Student: The target is an NTP pyrophosphohydrolase MazG putative catalytic core domain-containing protein from the TACK group.

Target sequence: MTKVAVEAAEIYKELRNLVSEARKCGMEDSGSYRKLVNVLNELASALHAMLYIDKKLDPEVEEKVKEALNPPT

Starting nanobody: QVQLQESGGGLVQAGGSLRLSCTTSGFTSGPYTMSWFRQAPGEEREFVGEIKWFGEHTRYADSVKGRFTISRDNAKNTFYLQMNSLKTEDTAVYYCARGQYVIETEDEDYYDPWGQGTQVTVSS

Modelled complex:
Amino acid sequence: MTKVAVEAAEIYKELRNLVSEARKCGMEDSGSYRKLVNVLNELASALHAMLYIDKKLDPEVEEKVKEALNPPT
Amino acid sequence: QVQLQESGGGLVQAGGSLRLSCTTSGFTSGPYTMSWFRQAPGEEREFVGEIKWFGEHTRYADSVKGRFTISRDNAKNTFYLQMNSLKTEDTAVYYCARGQYVIETEDEDYYDPWGQGTQVTVSS
Repeated sequence: MTKVAVEAAEIYKELRNLVSEARKCGMEDSGSYRKLVNVLNELASALHAMLYIDKKLDPEVEEKVKEALNPPT
Repeated sequence: QVQLQESGGGLVQAGGSLRLSCTTSGFTSGPYTMSWFRQAPGEEREFVGEIKWFGEHTRYADSVKGRFTISRDNAKNTFYLQMNSLKTEDTAVYYCARGQYVIETEDEDYYDPWGQGTQVTVSS
């Protein structure tokens, strides 16, 4: 569980960066961009479920997932 | 299944205040963003502001920044638009809508569902 959550959080951060880069490259009106946003949203939903539905994470892992989902501004 | 209902609209004098409510029901998963839009007669619908339902982040259109504040009450499944220092140009139908947690966008195609709207009329 801990390894899965940490890796999922890292994948989320990487995918969020990819979506940001796609927007900067002018892809935001494309169907592929919309699909990337959908994938990112589903991963965010999974991370949220790990935090607030499953509730089986150690505190330090929980904090990593929270920070991935809601990074500091 | 997911439904939004706005309330609190009405007639108010310029310089006055009004608070709109958006009650949510049927939300079953994930983080989301809750947003307010408005549409004046003959105009396109425009973004007003939003709050992440999780994580406390808000943002506002320049035309309302400093005058409008969005807040939420998770226990009541409700989020609010507090409108202060109202101007006649704020007259519009106000809509709440569920947006994407993962991106910031004013593109209406990324919002589903929408409420039916509540009329705000600001008289001089």

All structures and binding outcomes here are computed, not measured.

With residues numbered sequentially along each chain, what does Pro31Ile + Tyr101Trp + Asp109Ser + Tyr110Trp do to the binder?

Tutor: Pro31 in CDR1 rests against target Ala44 and His48. In CDR3, Tyr101 hydrogen-bonds to the backbone of target Leu69, while Asp109 forms a salt bridge with target Arg34, which Tyr110 also touches. By the model, this design is about as likely to bind as the start, which remains the running best. Trp110 adds target Tyr33 and Val37, but the Leu69 bond and salt bridge disappear, so gains may cancel losses.

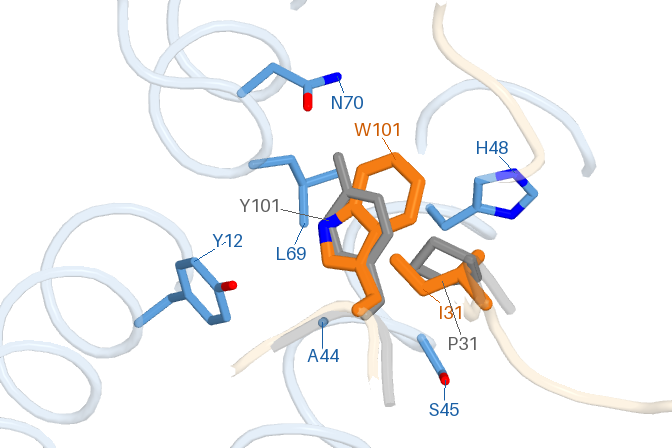
Pro31Ile and Tyr101Trp near target His48 and Leu69, with old side chains gray, new ones orange and target residues blue. These views use one predicted model apiece and draw its polar contacts as dashes; the text follows the consensus of the predictions, so the two can differ.

Student: What about Gly55Tyr + Val102Ile?

Tutor: Gly55 in CDR2 grazes target Asn70, and Val102 in CDR3 nestles among target Tyr12, Leu40 and Asn41. The model finds binding less likely and cannot place the binder reliably. Either larger side chain might crowd the interface.

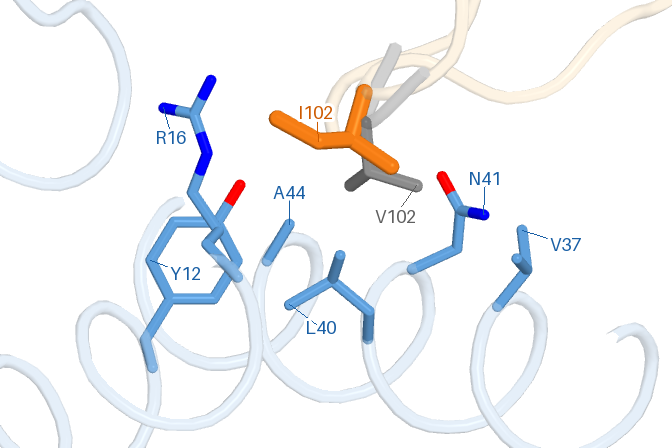
Val102Ile among target Tyr12, Leu40 and Asn41.

Student: And Gly55Ser + Gln100Leu + Asp109Ser + Tyr110Phe?

Tutor: Gly55 skims target Asn70, Gln100 in CDR3 skims target Val37 and Asn41, and Asp109 and Tyr110 engage target Arg34. This design is far more likely to bind, by the model, and becomes the running best. Ser55 settles against Asn70, Ser109 hydrogen-bonds to Arg34, and Phe110 covers target Tyr33, Arg34 and Val37. Leu100 makes only light contact, while the binder's Gly30 gains a backbone hydrogen bond to target His48. Broader hydrophobic packing may help, though no replacement can be credited alone.

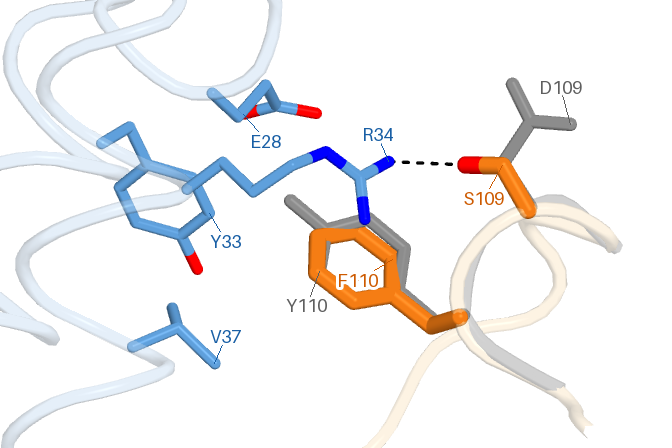
Tyr110Phe and Asp109Ser beside target Tyr33, Arg34 and Val37.

Student: Building on that, how does Ser55Gly + Ile103Leu fare?

Tutor: Ser55 meets target Asn70, and Ile103 in CDR3 leans on target Val37. Binding is predicted to be less likely. Gly55 has no stable partner and Leu103 only brushes the surface, so looser packing at either site could be responsible.

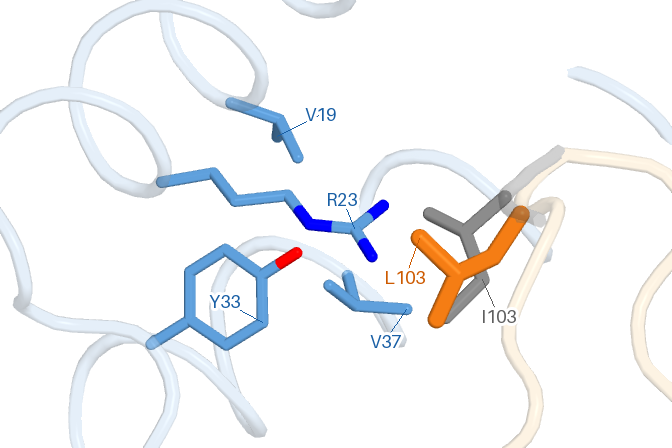
Ile103Leu near target Arg23, Tyr33 and Val37.

Student: What does Tyr101Trp do alone?

Tutor: Tyr101 lies against target Leu69 and bonds to its backbone. The model rates this design less likely to bind than the running best. Trp101 keeps the bond but shifts its packing to target Asn70. The binder's Phe54 loses target Tyr52 and Leu69, and Gly30 loses its bond, suggesting that the larger ring disturbs neighboring loops.

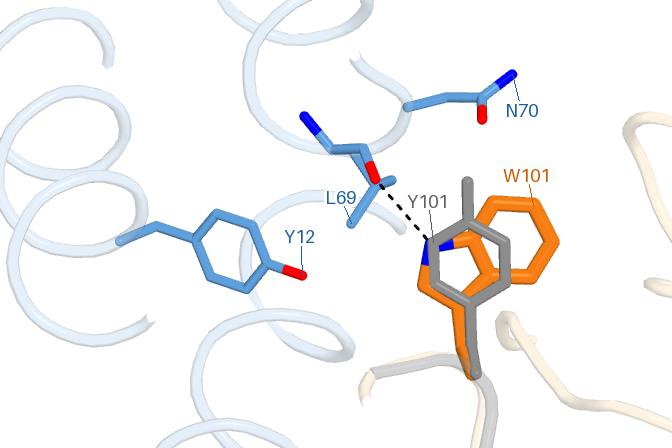
Tyr101Trp beside target Tyr12, Leu69 and Asn70.

Student: How about Pro31Ile + Ile103Val + Ser109Asp + Phe110Trp?

Tutor: Pro31 touches target Ala44 and His48, while the other three hold the target patch of Tyr33, Arg34 and Val37. This combination is less likely to bind, by the model. Ile31 adds target Ser45 and Leu69, and Val103 and Trp110 retain their predecessors' partners. However, Asp109 hardly reaches Arg34, despite their opposite charges, and binder Gly30 loses its bond. The missing hydrogen bonds may outweigh the gains.

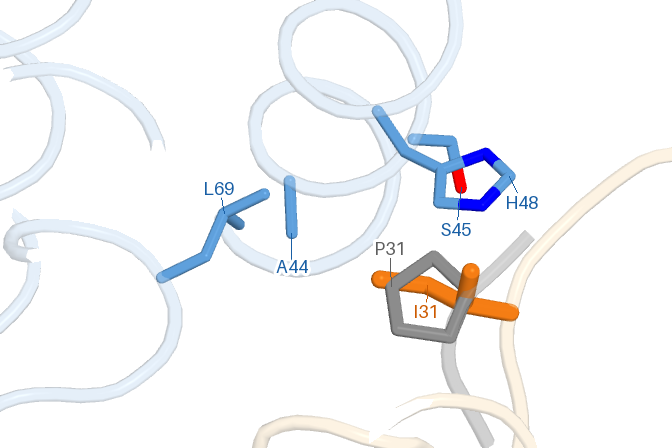
Pro31Ile near target Ala44, Ser45, His48 and Leu69.

Student: What happens with Val102Asn?

Tutor: Val102 sits among target Tyr12, Leu40 and Asn41. Binding becomes far less likely in the model, with no dependable arrangement of the complex. Asparagine is similar in size but polar, so its amide probably suits the aromatic and aliphatic surroundings poorly.

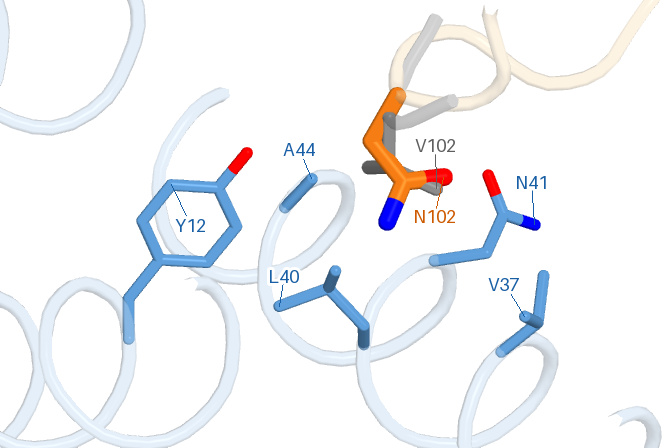
Val102Asn laid onto the earlier design's pose, near target Tyr12, Leu40 and Asn41.

Student: And Ser29Leu + Gly30Gln + Pro31His + Ser109Lys?

Tutor: The three CDR1 residues lie around target His48, and Ser109 bonds to target Arg34. The design is far less likely to bind, by the model, and its placement is uncertain. Larger residues might crowd His48, or lysine might repel Arg34, but there are no reliable contacts to judge by.

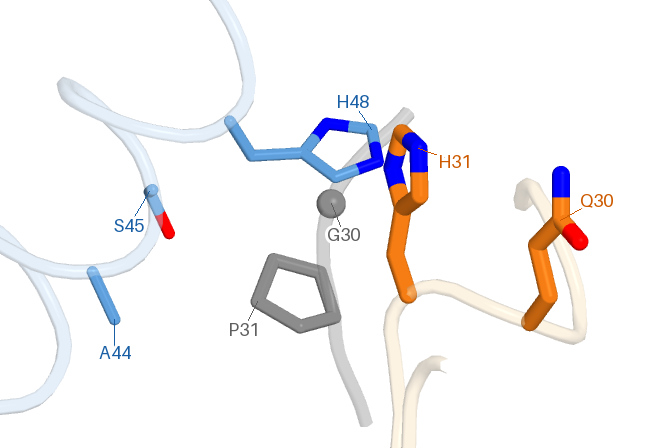
Pro31His and Gly30Gln laid onto the earlier design's pose, by target Ala44, Ser45 and His48.

Student: What of Gly30Tyr + Phe54Leu + Ile103Trp + Ser109Asp?

Tutor: Phe54 in CDR2 spans target His48, Tyr52, Leu69 and Asn70, while Gly30, Ile103 and Ser109 meet target His48, Val37 and Arg34, respectively. The model makes binding far less likely and settles on no convincing complex. Removing a well-surrounded ring could hurt, as could adding bulk at 30 or 103.

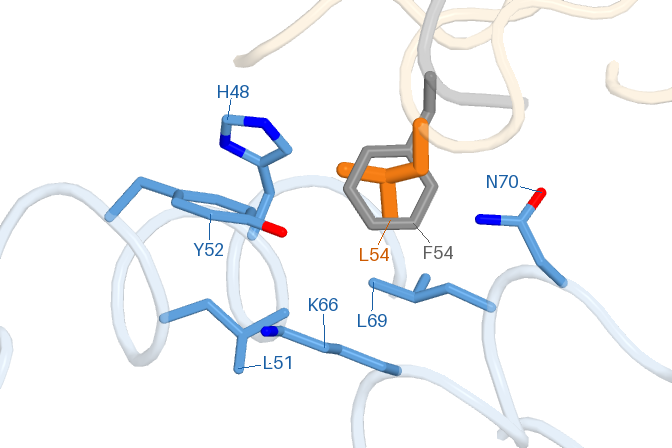
Phe54Leu among target His48, Tyr52, Leu69 and Asn70.

Student: How does Leu100Phe + Tyr101Phe compare?

Tutor: Leu100 lightly contacts target Val37 and Asn41, and Tyr101 bonds to target Leu69. This pair is predicted less likely to bind than the running best. Phe100 fits more closely against its partners, but Phe101, lacking the hydroxyl, touches Leu69 without a hydrogen bond. That may be the cost, although binder Gly30 also loses its bond and Phe110 loses Val37.

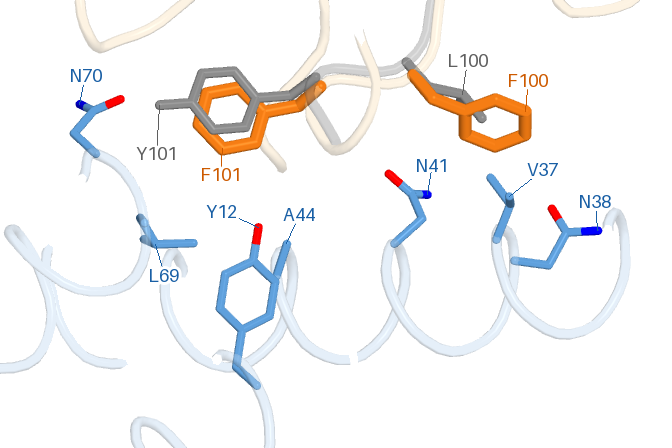
Tyr101Phe and Leu100Phe near target Val37, Asn41 and Leu69.

Student: What about Ser29Asp + Ser55Thr + Leu100Val + Val102Gly?

Tutor: Ser29 and Leu100 make glancing contacts, Ser55 meets target Asn70, and Val102 occupies the site by target Tyr12 and Leu40. By the model, binding is far less likely, and no trustworthy pose emerges. Glycine would leave that hydrophobic site empty, a plausible cause that this combination cannot isolate.

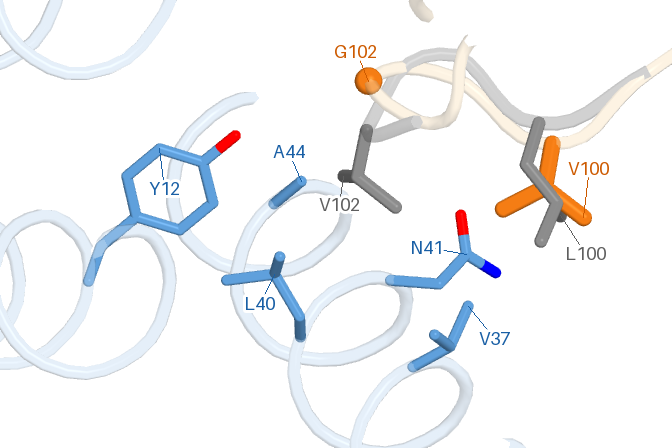
Val102Gly and Leu100Val laid onto the earlier design's pose, near target Tyr12, Val37, Leu40 and Asn41.

Student: And Ser29Gln by itself?

Tutor: Ser29 just reaches target His48 and Ile53. The predicted likelihood of binding is about the same, so the running best stays. Gln29 lies more fully against Ile53, but that contact apparently adds little.

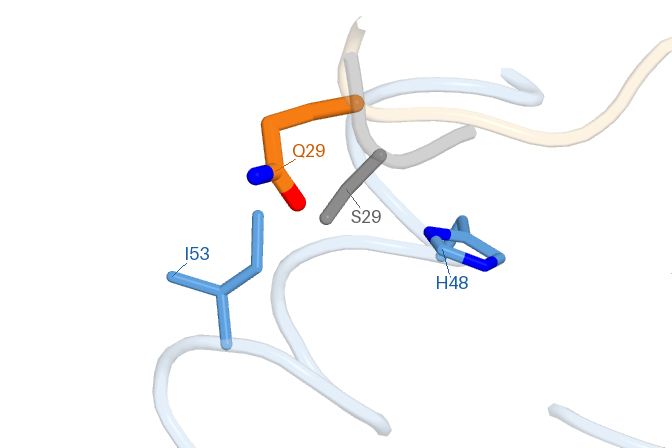
Ser29Gln beside target His48 and Ile53.

Student: What comes of Leu100Pro + Ile103Val + Ser109Asp + Phe110Trp?

Tutor: These CDR3 residues line the target helix carrying Tyr33, Arg34, Val37 and Asn41. The model judges the design far less likely to bind. Pro100 only grazes Asn41, Asp109 lacks serine's bond to Arg34, and Trp110 misses Tyr33. Proline restricts the backbone and may distort the loop.

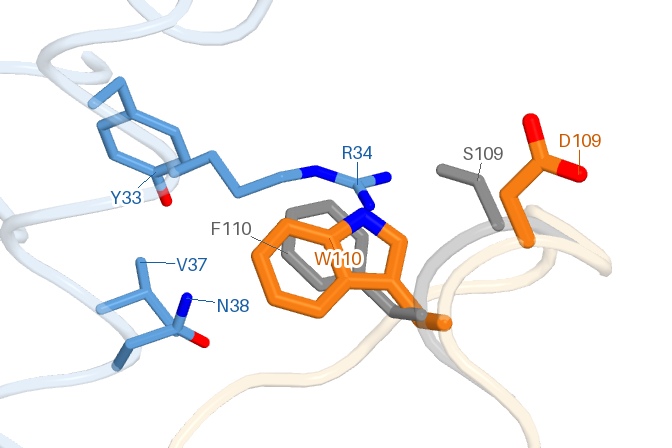
Phe110Trp and Ser109Asp near target Tyr33, Arg34 and Val37.

Student: And Gly30Arg + Leu100Pro + Tyr101Pro + Ile103Leu?

Tutor: Gly30 and Tyr101 bond to target His48 and Leu69, respectively, and Leu100 and Ile103 lie by target Val37. This design is far less likely to bind, by the model, which cannot position it with confidence. Consecutive prolines might reshape CDR3, though the other replacements could contribute.

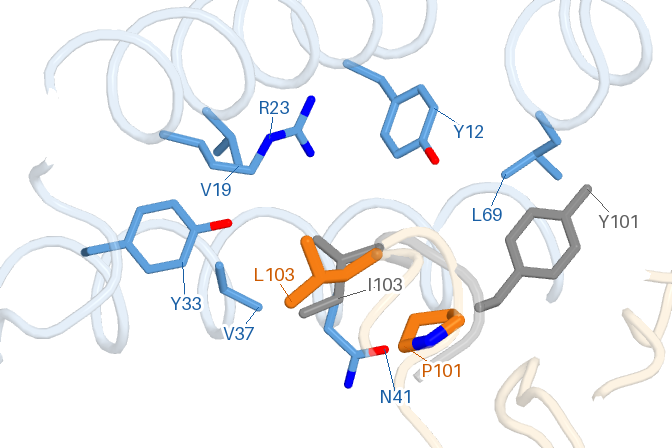
Ile103Leu and Tyr101Pro laid onto the earlier design's pose, near target Tyr12, Val37 and Leu69.

Student: What does Tyr101Pro do on its own?

Tutor: Tyr101 offers target Leu69 both a ring and a hydrogen bond. Binding is predicted to be far less likely, with the pose unresolved. Proline removes the aromatic ring and hydroxyl while constraining the loop, and any of these effects could matter.

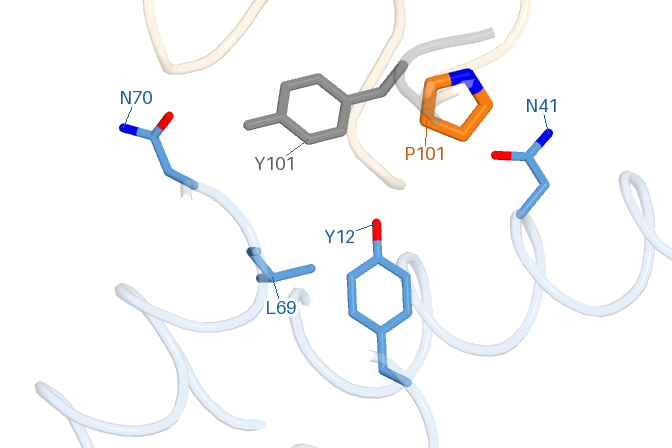
Tyr101Pro near target Tyr12, Asn41, Leu69 and Asn70.

Student: How about Ser29Asp + Leu100Pro + Tyr101Arg + Phe110Leu?

Tutor: Ser29 and Leu100 touch the target lightly, Tyr101 holds target Leu69, and Phe110 covers target Tyr33, Arg34 and Val37. The model finds this design far less likely to bind and offers no reliable complex. Losing both aromatic rings may strip away packing, with proline possibly adding strain.

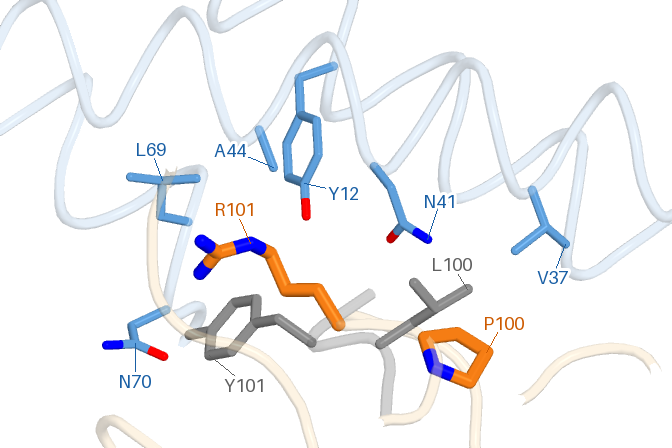
Tyr101Arg and Leu100Pro near target Val37, Asn41 and Leu69.

Student: What happens with Pro31Ile + His57Arg?

Tutor: Pro31 rests on target Ala44 and His48, while His57 in CDR2 has no consistent target partner. By the model, the design is more likely to bind, and it becomes the running best. Ile31 extends its packing to target Leu69, and Arg57 hydrogen-bonds to target Asn70 and the backbone of target Pro71, although binder Gly30 loses its bond. Arginine's length and donor groups probably suit this terminal loop of the target, but either replacement could supply the gain.

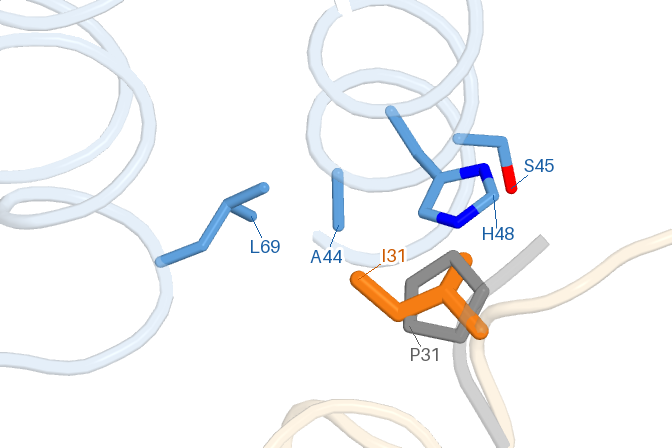
Pro31Ile beside target Ala44, Ser45, His48 and Leu69.

Student: And Phe110Trp on that background?

Tutor: In this running best, Phe110 contacts target Tyr33 and Arg34. The replacement makes binding more likely, by the model, and is carried forward. Trp110 also reaches target Val37, suggesting that its larger ring covers the patch better. Earlier designs containing Trp110 did not improve, perhaps because accompanying replacements masked its benefit or positioned the loop differently.

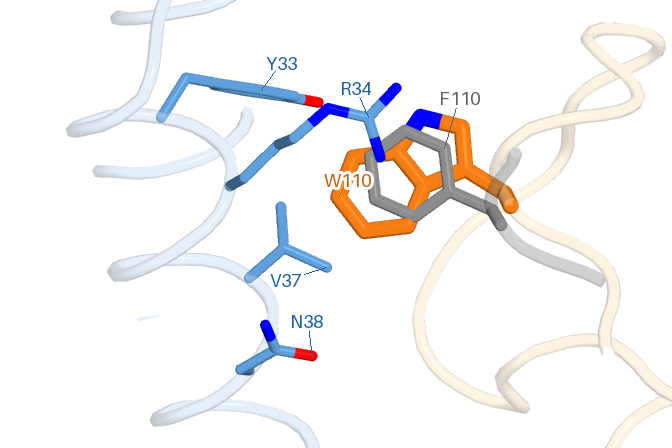
Phe110Trp against target Tyr33, Arg34 and Val37.

Student: Which design is best overall?

Tutor: That one, carrying Pro31Ile + Gly55Ser + His57Arg + Gln100Leu + Asp109Ser + Tyr110Trp. By the model, it is far more likely to bind than the start, though its predicted interface is only moderately confident.

Final sequence: QVQLQESGGGLVQAGGSLRLSCTTSGFTSGIYTMSWFRQAPGEEREFVGEIKWFSERTRYADSVKGRFTISRDNAKNTFYLQMNSLKTEDTAVYYCARGLYVIETEDESWYDPWGQGTQVTVSS

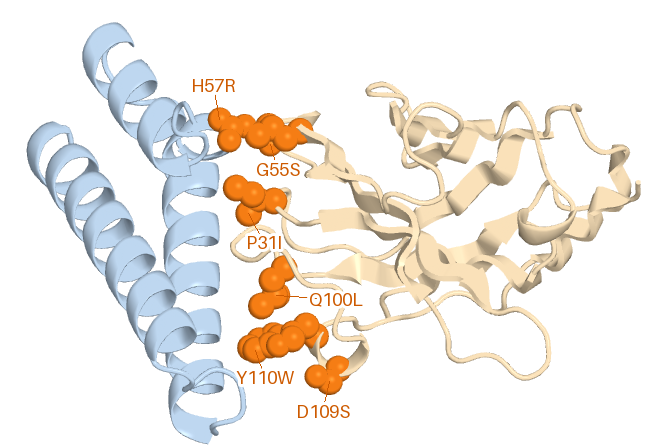
The whole final complex, with the target pale blue, the binder pale orange and side chains that differ from the start as orange spheres.

Student: So what does this target want from a binder?

Tutor: The predictions favor a CDR3 with a small hydrophobic valine at 102, against target Tyr12, Leu40 and Asn41, and a tyrosine at 101 that both touches and hydrogen-bonds to target Leu69. They also favor a broad aromatic, tryptophan, at 110 over target Tyr33, Arg34 and Val37. Single replacements support each of these choices.

The other preferences rest on combined replacements and are less certain. Aliphatic Leu100 and Ile103 meet target Asn41 and Val37, and small, polar Ser109 bonds to target Arg34. In CDR1, Gly30 bonds through its backbone to target His48 in the final complex, while hydrophobic Ile31 spans His48 and Leu69. In CDR2, aromatic Phe54 lies against target Tyr52 and Leu69, with Ser55 and the long hydrogen-bond donor Arg57 engaging the target loop around Asn70.

The predictions disfavor polar asparagine at 102 and proline or tryptophan at 101. Every combination that replaced Gly30 or Val102, put proline at 100 or restored aspartate at 109 also fared worse in the model, so those changes are best avoided, even though their individual costs are unknown.